The target is a CheW-like domain-containing protein from unclassified Desulfurococcales.

Target sequence: MSDKNSVQLITFKIGDNVYAVDIQSVREVVETKDIAKLPRENSYIEGIMNLRGRIVTLINLSEVLGIPTALENKKNSKYKVLISMNDNNRGAIGFIVDHVLGVLRVSKSDIEKPPLSSSGIVKGVVKSDKGLIVILDINRLISNLGLEGGSALEQ

Starting minibinder: DEEDEDDMTPEERREYRKARFKSQFRSILVIEANLNPELFERLARAAPKAGPTTPEERFEEVLDDEWKLNEPFYEKFLD

The predicted pose of the binder on its target:
């Protein structure tokens, strides 16, 4: 059955809350312990990693969004990273999250735009059996941070 | 033993769900206030308040006002 009225979401946790992004905005999901940490000139840039020859800039999504995370005491855990489809000349961008929960298909009619969503980063919310899922636009987030085309690092 | 709704009365269950969903919608205000502080300041200016309070108290006041102003939207999620 063709279901052009649905979207597939990659769901994940940051802290106790569930978030999601459109699967079409994510190239792949990886886990790694091998990151090169960067000096803390940007609080949300955790570091970089080498993914099969590509340099990935790792963004701490909880820091960018200003929300609490459960990662602080997970010294021996791998980083869970959503690799963005957004490419630039300096390589790929990846978002660190607490846990990846999986893929969920939802009807577009079940997605509600919350009253507080004026930034464009929160695209909508949907109810699930695990509670509320907050849908984010990571491409717009990348633009707001000035990371497309490497512009944020030129300053 | 953390979220056993089966042991609750119908009214207790609804209040539990309401508190949980309000906490989840709280994260939306957190995100918007962090990424668009002018929006948060406009919401805080429009909200009634008794006087100067801590930033945390101002945030909770804005959240309560947004919940009350948009209760029909939020009530969709309690069933």
């Amino acid at each position: 059955m063709s279901d052009k009225n649905s979207v597939q979401l990659i769901t994940f946790k940051i802290g106790d809350n569930v978030y999601a992004v459109d699967i079409q905005s994510v190239r792949e999901v990886v886990e790694t312990k091998d990151i090169a940490k960067l000096p803390r000139e940007n609080s949300y840039i955790e570091g970089i990693m080498n993914l099969r020859g590509r340099i990935v800039t790792l963004i701490n999504l909880s820091e960018v969004l200003g929300i609490p995370t459960a990662l602080e005491n997970k010294k021996n855990s791998k980083y869970k990273v959503l690799i963005s489809m957004n490419d630039n000349n300096r390589g790929a961008i990846g978002f660190i999250v607490d846990h990846v929960l999986g893929v969920l298909r939802v009807s577009k009619s079940d997605i509600e735009k919350p009253p507080l969503s004026s930034s464009g980063i929160v695209k909508g919310v949907v109810k699930s059996d695990k509670g509320l899922i907050v849908i984010l636009d990571i491409n717009r987030l990348i633009s707001n941070l000035g990371l497309e085309g490497g512009s944020a690092l030129e300053q | 033993d953390e979220e056993d709704e089966d042991d609750m009365t119908p009214e207790e269950r609804r209040e539990y769900r309401k508190a949980r969903f309000k906490s989840q919608f709280r994260s939306i205000l957190v995100i918007e206030a962090n990424l668009n502080p002018e929006l948060f300041e406009r919401l805080a200016r429009a909200a009634p308040k008794a006087g100067p309070t801590t930033p945390e108290e101002r945030f909770e006041e804005v959240l309560d006002d947004e919940w009350k102003l948009n209760e029909p939207f939020y009530e969709k999620f309690l069933d």

Every structure and verdict here comes from computed predictions, not from measurements of affinity.

Problem: The starting design, our first incumbent, has no reliably modelled position on the target. Is S27Y/E32W, in binder helix 2, harmful or helpful to the complex?

Solution: Harmful, by prediction. The variant's placement is also uncertain, so contacts cannot explain the decline.

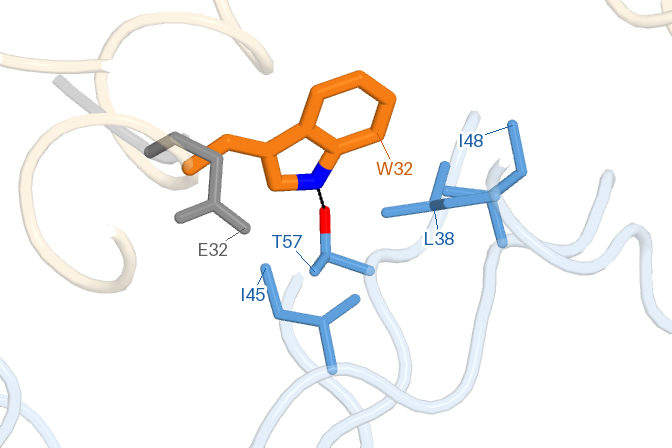
E32W near target L38, I45, I48 and T57, with the old binder overlaid on the new pose; close-ups show old side chains in gray, new ones in orange and target residues in blue. Only one of the repeated predictions is pictured each time, with dashes for its possible hydrogen bonds; a bond that most other predictions lack is treated as absent in the text.

Problem: F21W/N34V changes two more helix 2 residues without known partners. Is this variant predicted to bind worse than the incumbent?

Solution: No, it is about equivalent. It still has no dependable binding position, and the starting design stays.

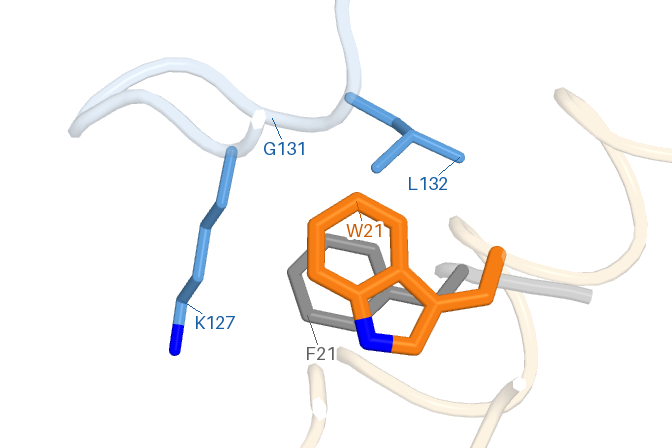
F21W with target K127, G131 and L132.

Problem: Does I31V/E32Y, also in the unplaced helix 2, improve or worsen predicted binding?

Solution: It worsens it. The docking remains too uncertain to suggest why.

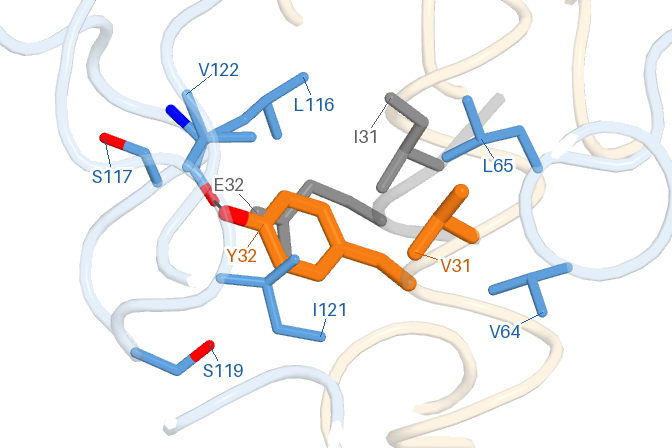
I31V/E32Y with target V64, L65, L116, S117, S119, I121 and V122.

Problem: Binder L35 ends helix 2 and N36 begins the next loop, neither with established contacts. Is L35Y/N36D harmful or helpful?

Solution: Very helpful in the model, and this variant becomes the incumbent. Y35 nestles against target V64, I121, L141 and N144 and hydrogen-bonds to the V64 backbone, while D36 hydrogen-bonds to target S118. A ring on a largely nonpolar patch, with polar bonds to orient it, plausibly anchors the helix, although the two substitutions cannot be credited separately.

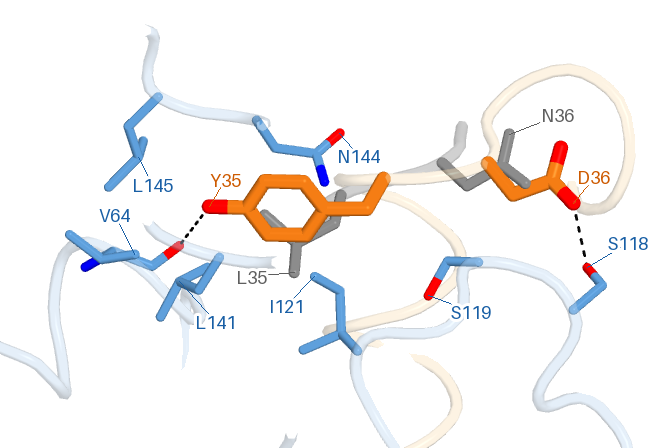
L35Y/N36D with target V64, S118, S119, I121, L141, N144 and L145.

Problem: Binder S27, in helix 2, lies against target Y19 and hydrogen-bonds to it. Is S27A worse at binding than the incumbent?

Solution: Yes, it is predicted to be far worse. Alanine still touches Y19 but cannot form the bond, and neighboring contacts shift. Since only a hydroxyl is removed, that group probably helps hold the helix in register.

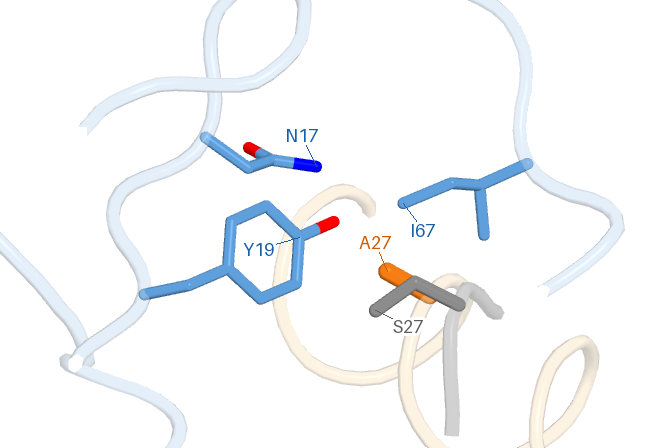
S27A with target N17, Y19 and I67.

Problem: Binder K76, in helix 4, forms a salt bridge with target E112. Does K76A improve or worsen binding?

Solution: It greatly worsens predicted binding. A76 makes no lasting contact with the target. This lone substitution suggests that a long, positive side chain is needed to reach and pair with E112.

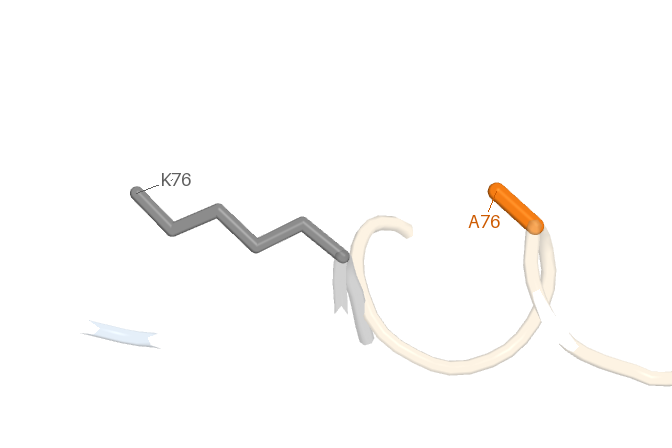
K76A, with the old binder overlaid on the new pose and no target residue near enough to draw.

Problem: Binder Y35 bonds to the target's V64 backbone, and D36 to target S118. Is Y35F/D36Q harmful or helpful?

Solution: Very harmful, as modelled. F35 keeps the ring's contacts and adds target L65, and Q36 rests against target S118 and S119, but both hydrogen bonds vanish. Packing alone seems insufficient here, though either loss could be responsible.

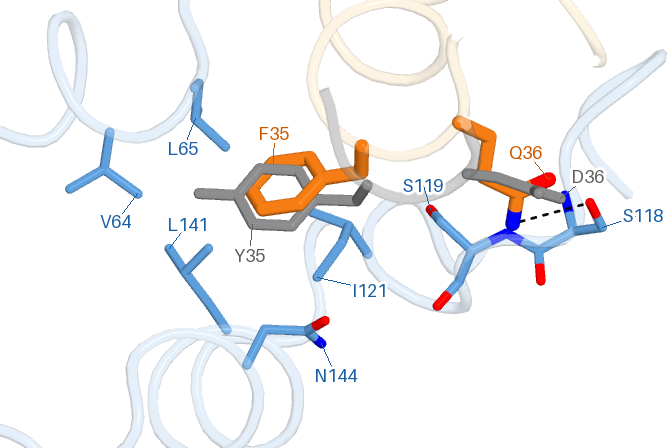
Y35F/D36Q with target V64, L65, S118, S119, I121, L141 and N144.

Problem: Binder Q24, in helix 2, contacts target N17, L132 and V134 and bonds to the backbones of V18 and L132. Binder L78, in helix 4, only grazes target K127. Is Q24E/L78F worse than the incumbent?

Solution: Yes, far worse by prediction. E24 keeps the V18 bond but loses the L132 bond and the V134 contact, and F78 finds no stable partner. Glutamine can both donate and accept hydrogen bonds, whereas charged glutamate only accepts, which may explain the decline. L78F could also contribute.

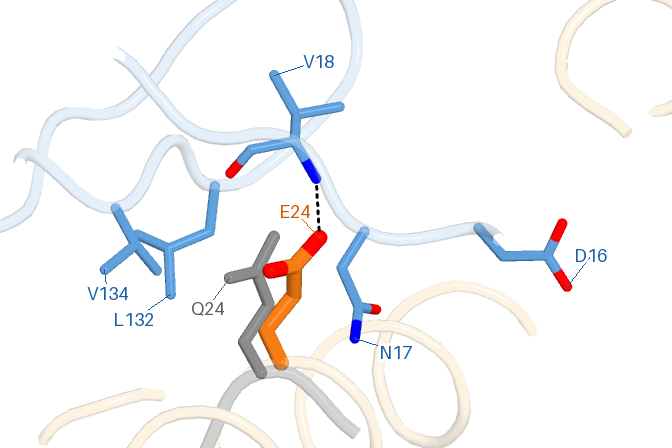
Q24E with target D16, N17, V18, L132 and V134.

Problem: Binder D36 bonds to target S118, while F73, in helix 4, covers target E112, K113, P114, P115 and V125. Does D36S/F73Y improve or worsen binding?

Solution: The computed result is much worse. S36 preserves the S118 bond, but Y73 leaves its patch to touch target K127 and bond to that residue's backbone. The extra hydroxyl may fit poorly against the prolines and valine, although D36S is not cleared of blame.

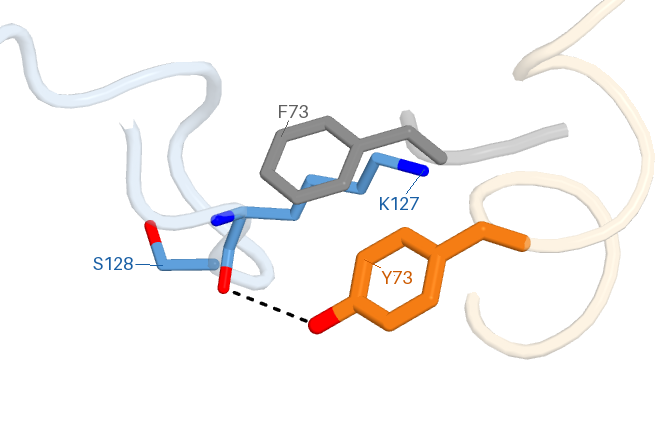
F73Y with target K127 and S128, the old binder overlaid on the new pose.

Problem: Binder Q24 makes two bonds to the target backbone. F77, in helix 4, touches target E112, K127 and L132 and bonds to K127 through its own backbone. Is Q24F/F77M harmful or helpful?

Solution: It is predicted to be very harmful. F24 lies against target V125, L132 and V134 without either bond, and M77 touches target E112, V125 and L132 but loses K127. Binder S23 also releases target N17. The new nonpolar contacts apparently fail to replace this polar network.

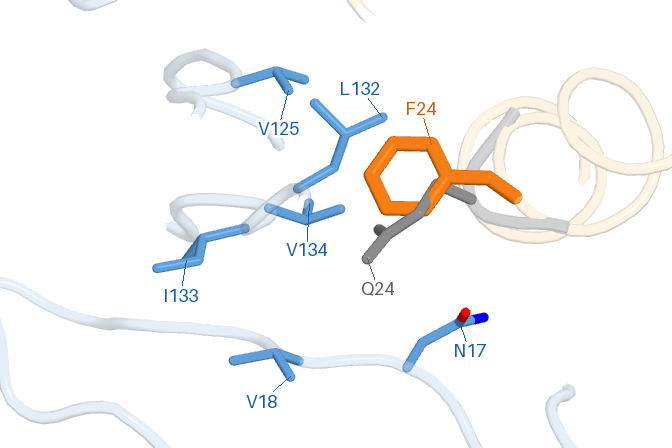
Q24F with target N17, V18, V125, L132, I133 and V134.

Problem: Q24F/E66N alters the same backbone-binding glutamine together with binder E66, which touches target L116 from helix 4. Is it worse than the incumbent?

Solution: Yes, it is modelled as worse. N66 still touches L116, and F24 contacts target V125, L132, I133 and V134, but the hydrogen bonds from binder positions 23 and 24 disappear again. That recurring loss points to Q24F, without isolating it.

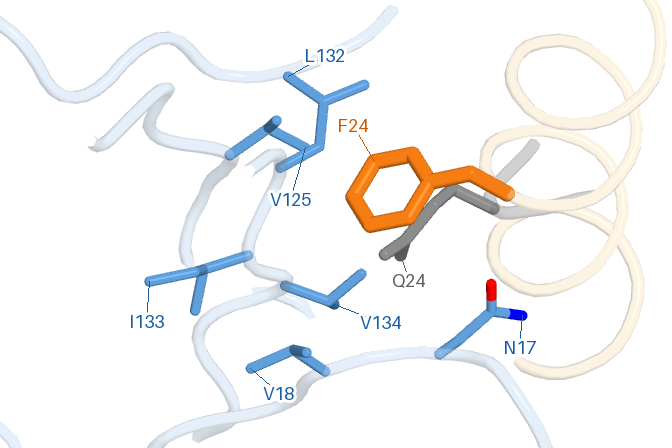
Q24F with target N17, V18, V125, L132, I133 and V134.

Problem: In helix 4, binder F73 covers the target patch around P114 and P115, and Y74 touches target L132. Does F73I/Y74R improve or worsen binding?

Solution: It sharply worsens the prediction. Neither new residue keeps a consistent target contact. Isoleucine probably lacks the ring's reach, and charged arginine is an unlikely partner for leucine, but their effects cannot be separated.

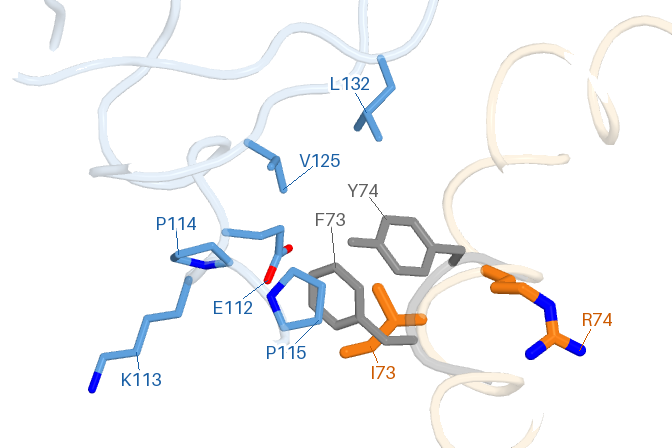
F73I/Y74R with target E112, K113, P114, P115, V125 and L132.

Problem: Binder E66 sits against target L116. Is E66Q harmful or helpful?

Solution: Helpful, by prediction, and it joins the incumbent. Q66 keeps the L116 contact, while binder S27 gains a bond to target N17 and F77 reaches target V125. A neutral amide of the same length may be easier to place beside leucine than a negative charge.

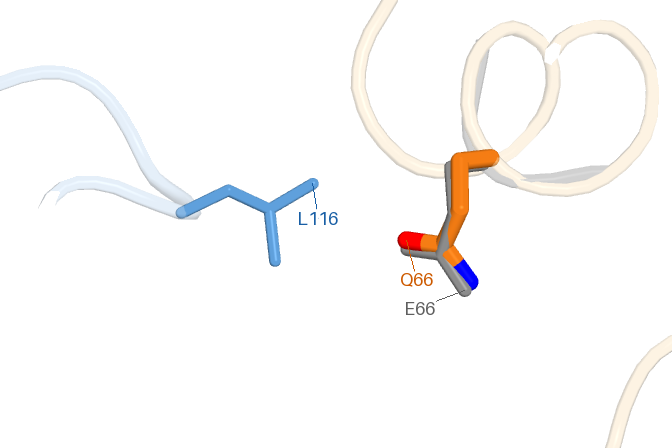
E66Q with target L116.

Problem: Binder I31, in helix 2, fits against target L65, I121 and V122, and K76 pairs with target E112. Is I31V/K76A worse than the incumbent?

Solution: Yes, far worse in the model, which can no longer place the binder with confidence. K76A was already damaging alone, so this round does not establish what shortening I31 costs.

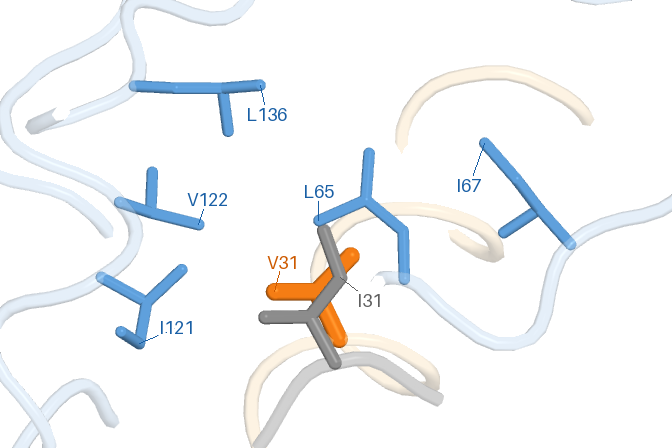
I31V with target L65, I67, I121, V122 and L136.

Problem: Binder S27 bonds to target N17 and Y19. E32 lies along the target's L116–S119 loop, bonding to the S118 and S119 backbones and the S119 side chain. Does S27A/E32I improve or worsen binding?

Solution: It greatly worsens predicted binding and leaves the placement uncertain. Neither new side chain can hydrogen-bond, a likely cause, although S27A alone might account for much of the damage.

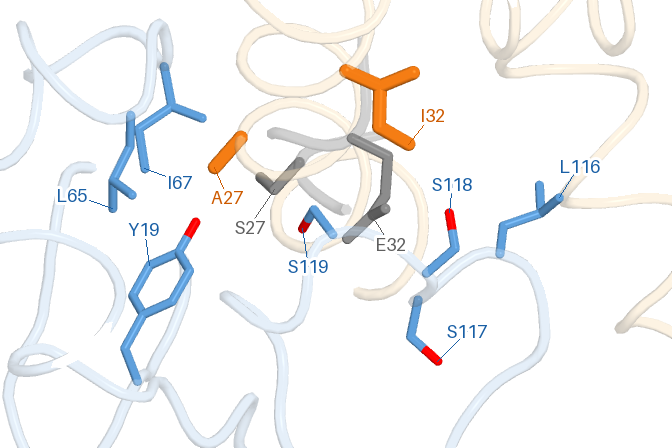
S27A/E32I with target Y19, L65, I67 and L116–S119, the variant overlaid on the earlier design's pose.

Problem: In helix 4, binder E60 has no regular target partner, while K76 pairs with target E112. Is E60R/K76R harmful or helpful?

Solution: Neither; the prediction is roughly neutral, and the incumbent stays. R60 also makes no persistent contact, and R76 retains the salt bridge. Either long, positive side chain seems able to serve E112.

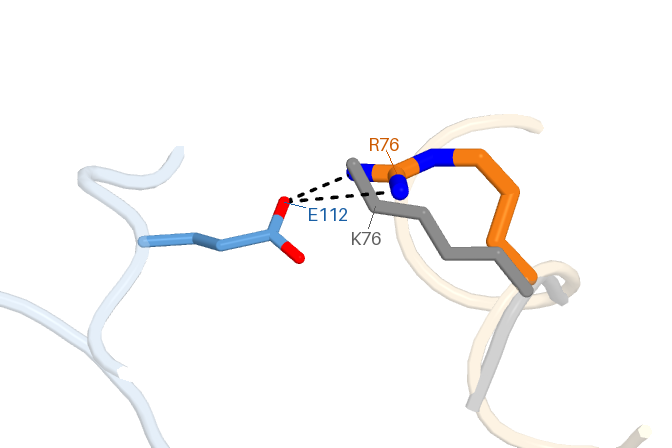
K76R with target E112.

Problem: In helix 2, binder F21 touches target L132, and N34 bonds to the target's L65 backbone. Is F21L/N34R worse than the incumbent?

Solution: No, it is predicted to be better, and both substitutions are kept. L21 maintains the L132 contact. R34 lies along target V64 and L65 and bonds to the backbones of E63 and V64. Arginine's reach and multiple donors plausibly suit the carbonyls at this target helix's end, though F21L may share the credit.

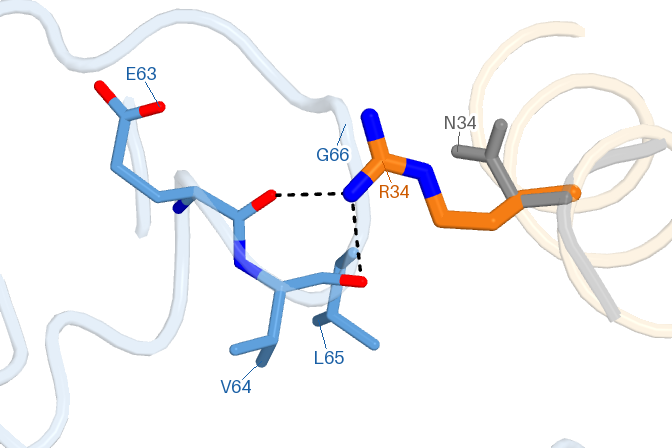
N34R with target E63, V64, L65 and G66.

Problem: In helix 4, binder N70 touches target P115, and K76 pairs with target E112. Does N70H/K76R improve or worsen binding?

Solution: Neither; it looks neutral in the model and is not adopted. H70 touches target L116 as well as P115, and R76 preserves the salt bridge. The added contact brings no evident benefit.

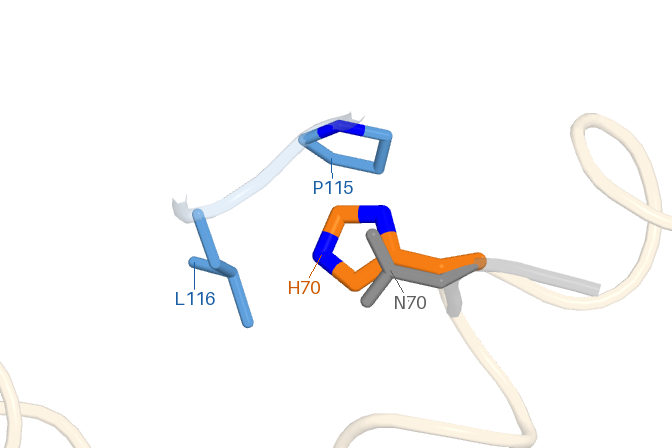
N70H with target P115 and L116.

The best design overall carries F21L/N34R/L35Y/N36D/E66Q. It has a confidently modelled interface and is predicted to bind far better than the start.

Final sequence: DEEDEDDMTPEERREYRKARLKSQFRSILVIEARYDPELFERLARAAPKAGPTTPEERFEEVLDDQWKLNEPFYEKFLD

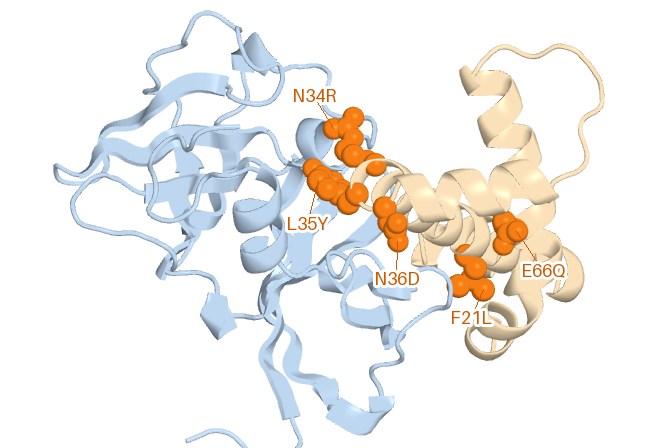
The final complex, with the target pale blue, the binder pale orange and side chains that differ from the start as orange spheres.

The predictions favor a binder that combines nonpolar packing with well-placed hydrogen bonds, mainly from helices 2 and 4. In helix 2, they favor tyrosine at 35, whose ring meets target V64, I121 and L141 while its hydroxyl can reach the backbone. Beside it, R34 supplies donors to the target's E63 and V64 backbones, and E32 and the loop residue D36 offer acceptors to the serine-rich target loop. Position 24 appears to need glutamine's donor and acceptor, and 27 a small hydroxyl for target Y19. Binder I28 and I31 provide nonpolar contact around target V122.

In helix 4, the predictions favor phenylalanine at 73 over target P114 and P115, with Y74 and F77 against target L132. They also favor lysine or arginine at 76 for target E112, and neutral glutamine over glutamate at 66 beside target L116.

The clearest things to avoid, each tested alone, are removing the hydroxyl at binder position 27 and removing the long, positive side chain at 76. Paired substitutions also argue, less directly, against trading the hydrogen bonds at 24, 32, 35 and 36 for packing, or replacing the phenylalanine at 73.